Designing a nanobody against a stress-response A/B barrel protein

The target is a bacterial stress-response A/B barrel domain-containing protein: MIRHIVMVKLPQEIRAEAVEAIEAGMAPLPGKLSEIKYMDVGANISSSPKAHDLAIVLDFEDEAGLGVFAADPDHKEVVSYIRSRAESISIVDYVL

The starting nanobody, numbered sequentially along its chain: QVQLVETGGGLVQPGGSLRLSCAASGFYFGFYWMGWARQVPGKGLEWVSYIKYDGETYYQDSVKGRFTISRDNAKSTVYLQMNSLKPEDTAVYYCATIRPRVHTPSPEVSWGQGTQVTVSS

All structures and effects on binding described here are computer predictions, not measurements.

Problem: The first round makes the mutation R101W in the binder's CDR3, where the arginine only grazes target E23 and A27. What does tryptophan do here?

Solution: The modelled interface deteriorates sharply, and the binder has no reliable placement, so the starting design remains the current lead. A bulky ring may not fit, or the positive charge may matter near the target's acidic helix.

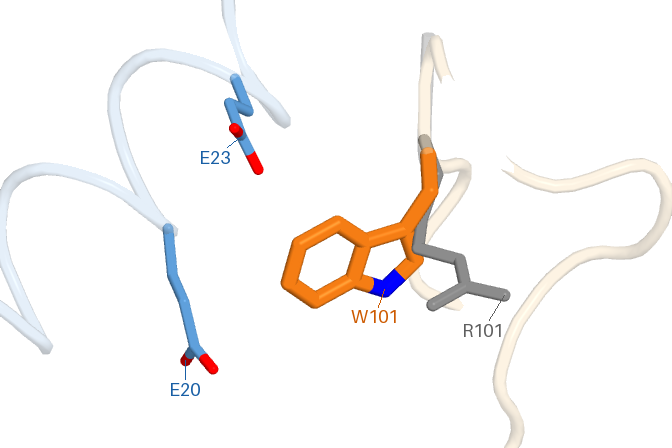
R101W near target E20 and E23, with the old side chain gray, the new one orange and target residues blue. Dashes in these pictures mark polar contacts in a single prediction; the text counts only contacts that most of the models share.

Problem: Binder H103, in CDR3, hydrogen-bonds to D40 and the backbone of V41 on a target strand. How does H103R compare?

Solution: Predicted affinity rises, and H103R is carried forward. Arginine trades those hydrogen bonds for a salt bridge with target D40, probably a better match because histidine is mostly uncharged at neutral pH.

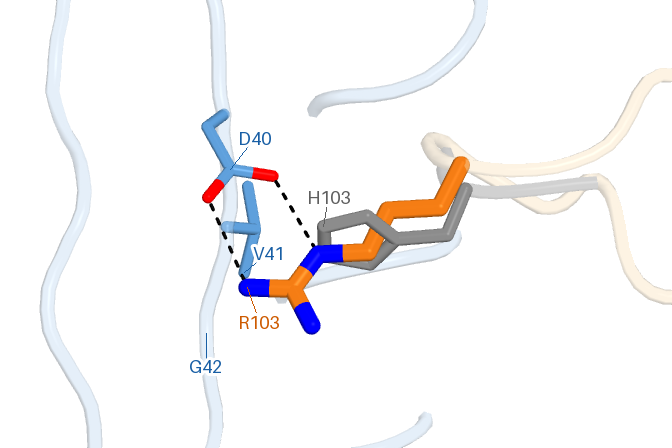
H103R beside target D40, V41 and G42.

Problem: Next comes F31Y+P100V. In CDR1, binder F31 nestles among target A21, A24, G25, E77, V78 and Y81, while P100 in CDR3 rests on A24. What happens?

Solution: The pair is computed to be highly unfavorable, leaving the binding position uncertain. An added hydroxyl may crowd the phenylalanine's site, though the valine could also contribute.

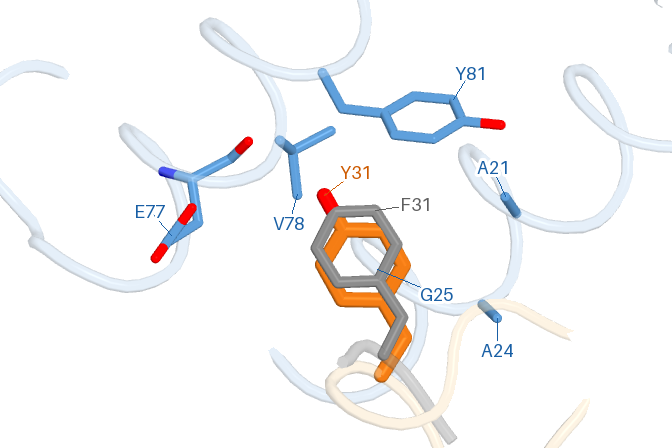
F31Y among target A21, A24, G25, E77, V78 and Y81.

Problem: Binder D54, in CDR2, makes no lasting contact with the target. Does removing its charge with D54N matter?

Solution: The mutation is predicted to be harmless, but brings no gain and is not kept. Asparagine also stays clear of the target, which plausibly explains the tie.

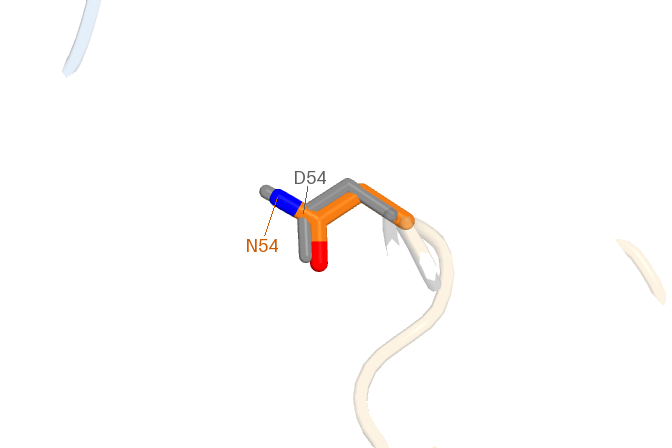
D54N, with no target residue near enough to draw.

Problem: Binder F27, in CDR1, brushes target E17, and R101 grazes target E23 and A27. What follows from F27L+R101K?

Solution: This variant is less likely to bind, by the model, and is dropped. L27 still only brushes target E17, while K101 settles against E23. These contacts do not explain the loss, and either mutation could be responsible.

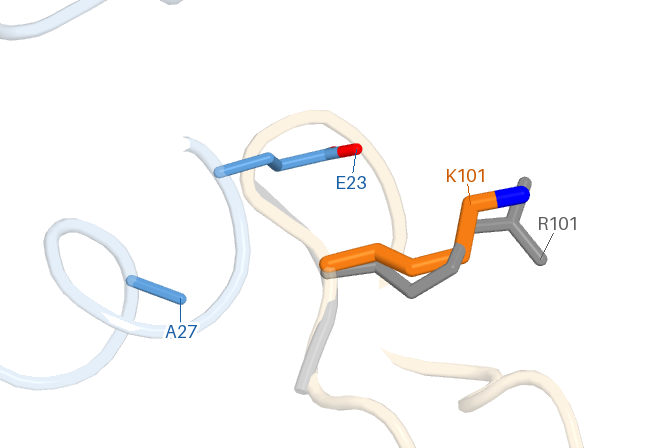
R101K near target E23 and A27.

Problem: Neither G30 in the binder's CDR1 nor D54 holds a steady contact with the target. What does G30P+D54N do?

Solution: The modelled interface improves, and both mutations join the current lead. Neither new residue gains a steady contact. Since D54N alone was neutral, proline is the likelier cause, perhaps stiffening the loop that presents binder F31.

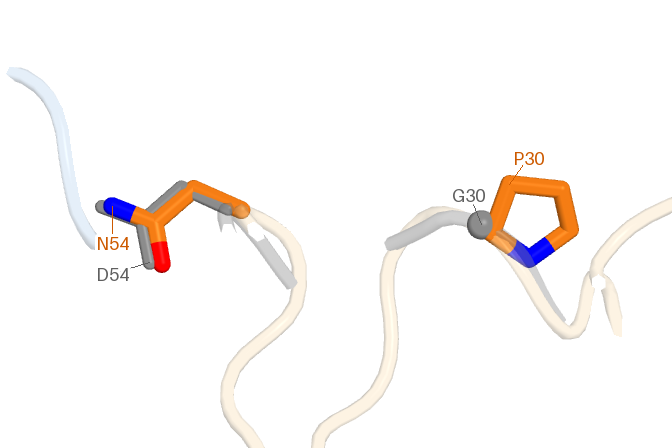
G30P+D54N, with no target residue close enough to show.

Problem: Binder W33, in CDR1, has no stable target contact, while P100 now lies against target A24 and A27. How does W33Y+P100L fare?

Solution: Predicted affinity falls, so the pair is set aside. L100 shifts to target P28, which Y33 just reaches, and binder R99 and R101 gain salt bridges with target E20 and E23, respectively. The new bridges evidently do not ensure a gain; tryptophan may have been supporting the binder's loops.

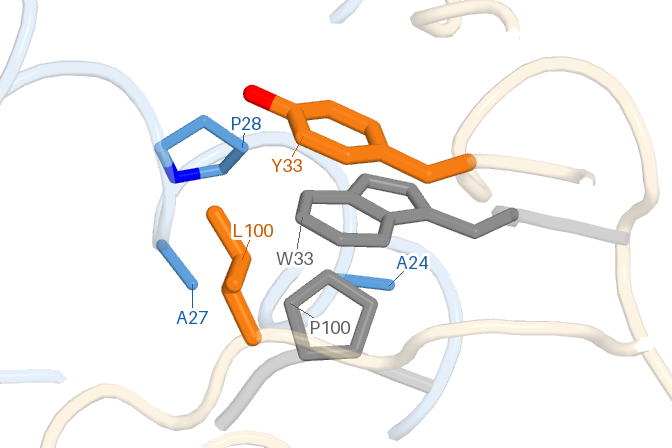
W33Y+P100L near target A24, A27 and P28.

Problem: In CDR1, binder Y28 leans on target Y81, and F31 sits between the target's helices. What results when Y28M+F31L replaces both rings?

Solution: The variant is much less likely to bind, by the model, which finds no dependable arrangement for it. Methionine and leucine remain hydrophobic, so the flat shape of one or both rings probably matters.

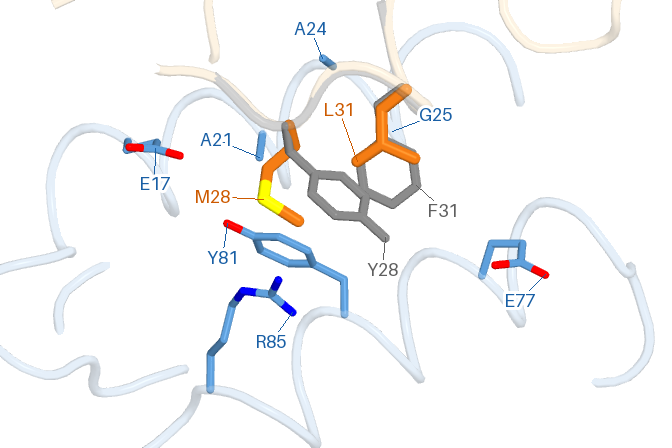
Y28M+F31L overlaid on the current lead's pose, with target E17, A21, A24, G25, E77, Y81 and R85.

Problem: Binder K52, in CDR2, makes no persistent target contact. What is the effect of reversing its charge with K52D?

Solution: It is predicted to be harmful. D52 makes no steady contact either, but neighboring binder Y53 loses the hydrogen bond and packing it has with target D74 in the current lead. A negative charge may push this loop away from the target's aspartate.

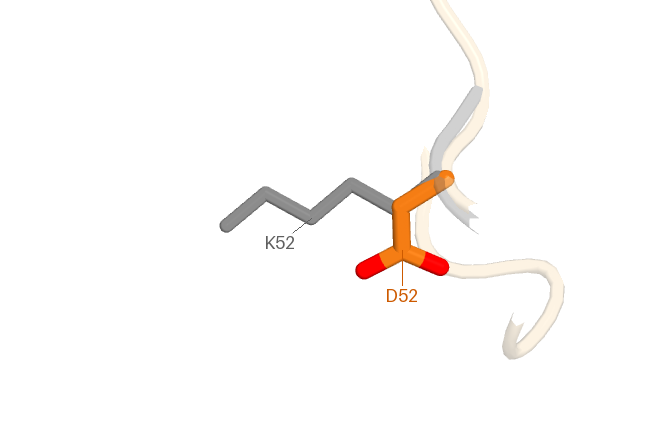
K52D, with no target residue within drawing range.

Problem: Binder R99, in CDR3, lies along target E20 and forms a salt bridge with E23. How does R99K compare?

Solution: Predicted affinity holds about level, and arginine stays. Lysine bridges to both target glutamates and packs against them and A24. Despite the extra contacts, either positive side chain seems to serve this acidic patch.

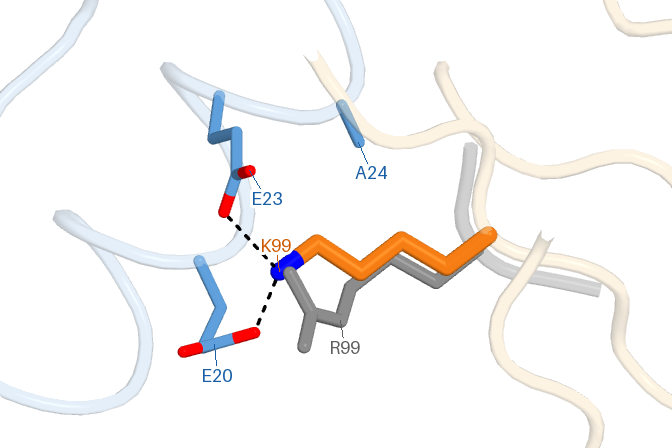
R99K beside target E20, E23 and A24.

Problem: Binder Y28 touches target Y81, and Y32, also in CDR1, covers target A24. What does Y28G+Y32V do?

Solution: Predicted affinity falls steeply. Neither smaller residue keeps hold of the target. Binder Y53 also loses its packing on target P28 and its hydrogen bond to D74, as binder W33 and N54 move onto those residues. Removing both rings apparently lets the binder shift.

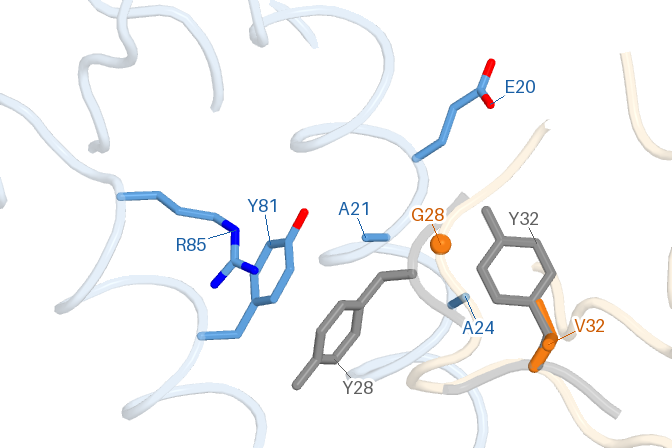
Y28G+Y32V near target E20, A21, A24, Y81 and R85.

Problem: Binder P100 rests on target A24 and A27. What happens with P100L by itself?

Solution: The modelled interface is about as good as before, and the current lead stands. Leucine moves to target P28 while binder R99 picks up A24, seemingly an even exchange. This points to W33Y as the liability in the earlier pair.

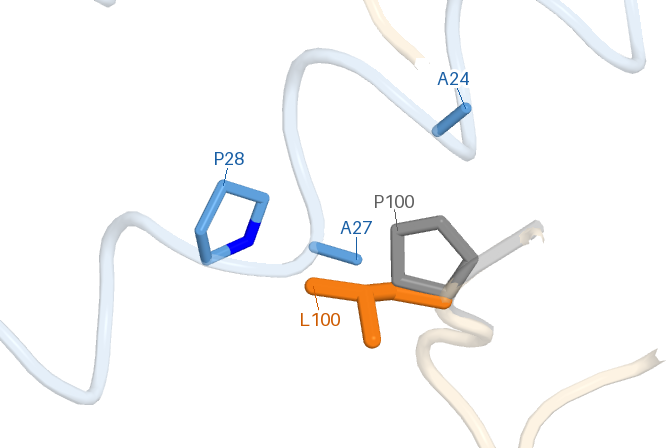
P100L beside target A24, A27 and P28.

Problem: Binder F27 skims target E17, and R103 pairs with target D40. How does F27Y+R103H turn out?

Solution: The combination is computed to be unfavorable. Y27 still only skims the target. Histidine restores the hydrogen bonds to target D40 and V41, but the salt bridge goes, as does binder V102's packing on D40. This fits the earlier preference for arginine, although F27Y is not tested separately.

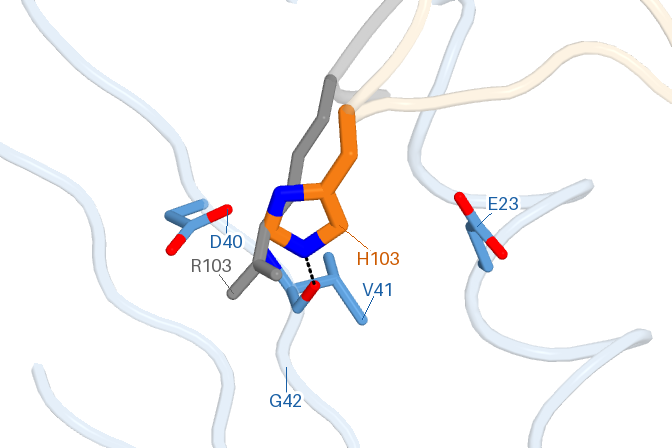
R103H with target E23, D40, V41 and G42.

Problem: Binder Y32 covers target A24, while R99 meets target E20 and E23. What comes of Y32F+R99Y?

Solution: The modelled interface deteriorates. F32 touches target E20 and A24; Y99 lies against both and E23, to which it hydrogen-bonds. Binder R101 gains a salt bridge with target E23, yet losing the charge at 99 may cost more. The missing hydroxyl at 32 could also matter.

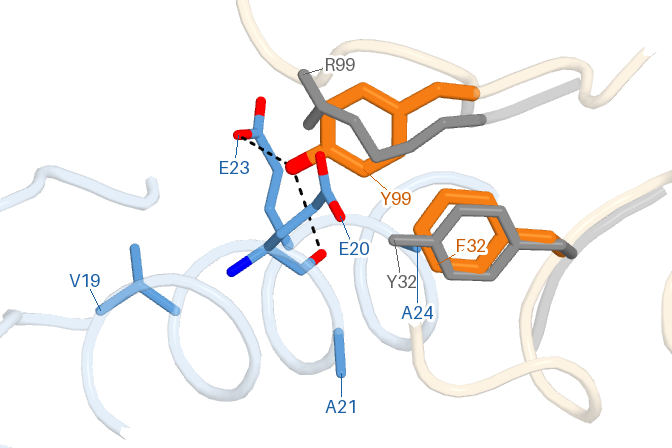
Y32F+R99Y near target V19, E20, A21, E23 and A24.

Problem: Binder R99 bridges to target E23 and touches E20, and P100 sits on target A24 and A27. What does R99K+P100L do?

Solution: Together they are predicted to be helpful, and both enter the current lead. K99 forms salt bridges with target E20 and E23 and covers A24, while L100 reaches P28. Each was neutral alone, so they may cooperate, with lysine taking up the surface that proline vacates.

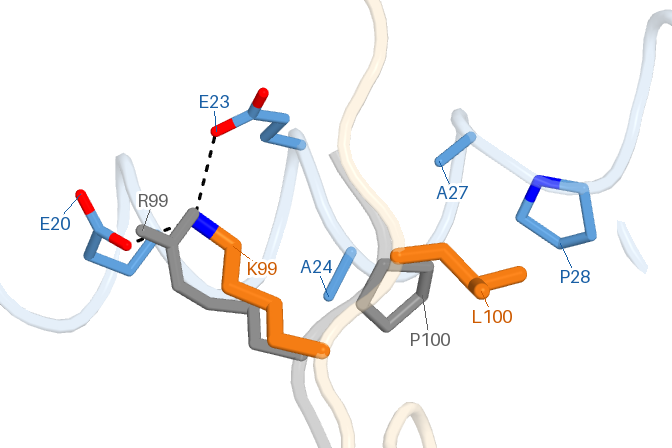
R99K+P100L with target E20, E23, A24, A27 and P28.

Problem: Binder V102, in CDR3, fits against target E23, A27, M39, D40 and V41, and its backbone hydrogen-bonds to E23. What is the effect of V102W?

Solution: The mutation is predicted to be very harmful. Tryptophan retains target A27, M39 and V41 but loses D40 and E23, including the hydrogen bond, and binder K99 stops packing on the target's glutamates. The ring is probably too large for this niche between helix and strand.

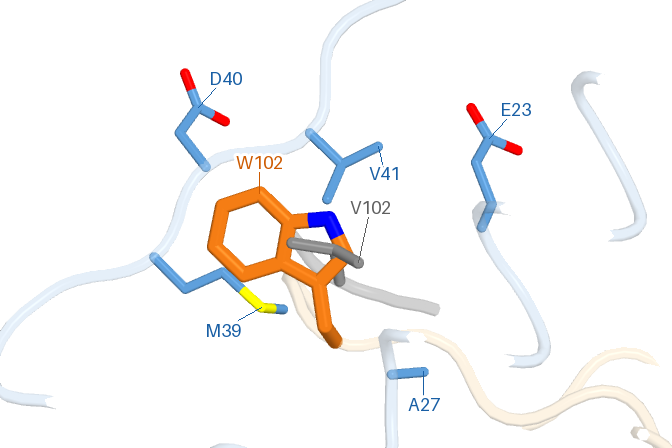
V102W among target E23, A27, M39, D40 and V41.

Problem: Binder Y28 rests on target Y81, with F31 tucked between the helices. How does the more polar Y28N+F31H perform?

Solution: Predicted affinity falls drastically, and the model cannot place the binder with confidence. Polar groups may suit this largely nonpolar patch poorly, though the two effects cannot be separated.

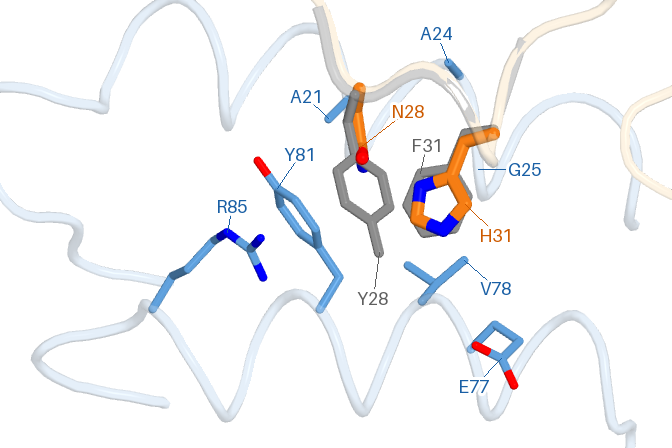
Y28N+F31H superimposed on the current lead's pose, with target A21, A24, G25, E77, V78, Y81 and R85.

Problem: Binder Y28 contacts target Y81, while Y53 in CDR2 packs against target P28 and D74 and hydrogen-bonds to the latter. What does Y28M+Y53G bring?

Solution: The variant is less likely to bind, by the model, and is not kept. M28 keeps target Y81 and adds A21, but G53 makes no steady contact, and binder V102 loses hold of target E23. Removing Y53 is the more obvious suspect, though neither mutation is isolated.

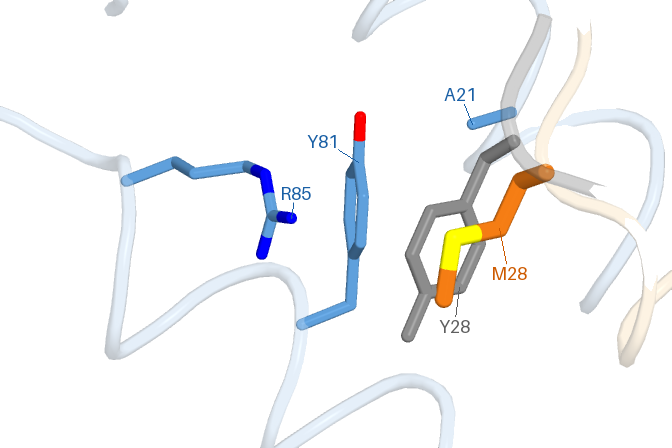
Y28M near target A21, Y81 and R85.

The best design overall carries G30P+D54N+R99K+P100L+H103R. It has a confidently modelled interface and is predicted to bind far better than the start: QVQLVETGGGLVQPGGSLRLSCAASGFYFPFYWMGWARQVPGKGLEWVSYIKYNGETYYQDSVKGRFTISRDNAKSTVYLQMNSLKPEDTAVYYCATIKLRVRTPSPEVSWGQGTQVTVSS

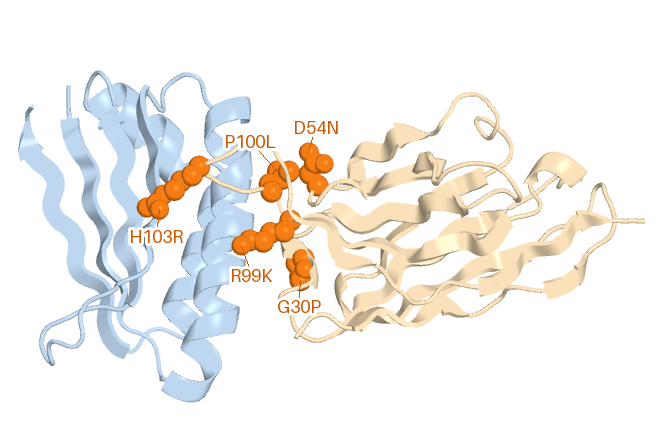
The whole final complex, with the target pale blue, the binder pale orange and side chains that differ from the start as orange spheres.

Against this target, the predictions favor aromatic packing from CDR1 and CDR2. Binder F31 fills the site between the helices, with Y28 on target Y81, Y32 on A24, and Y53 on P28 and D74. Every variant replacing F31 fared far worse in the model, although each carried a second mutation.

In CDR3, they favor positive charge facing the target's acids: arginine at 103 for D40, and lysine at 99 for E20 and E23, paired with leucine at 100 for P28. Position 102 appears to need a compact hydrophobic side chain such as valine. Away from direct contact, proline at 30 seems useful.

The predictions argue against tryptophan at binder positions 101 and 102, aspartate at 52, and probably tyrosine at 33, and against stripping away the interface's aromatic rings.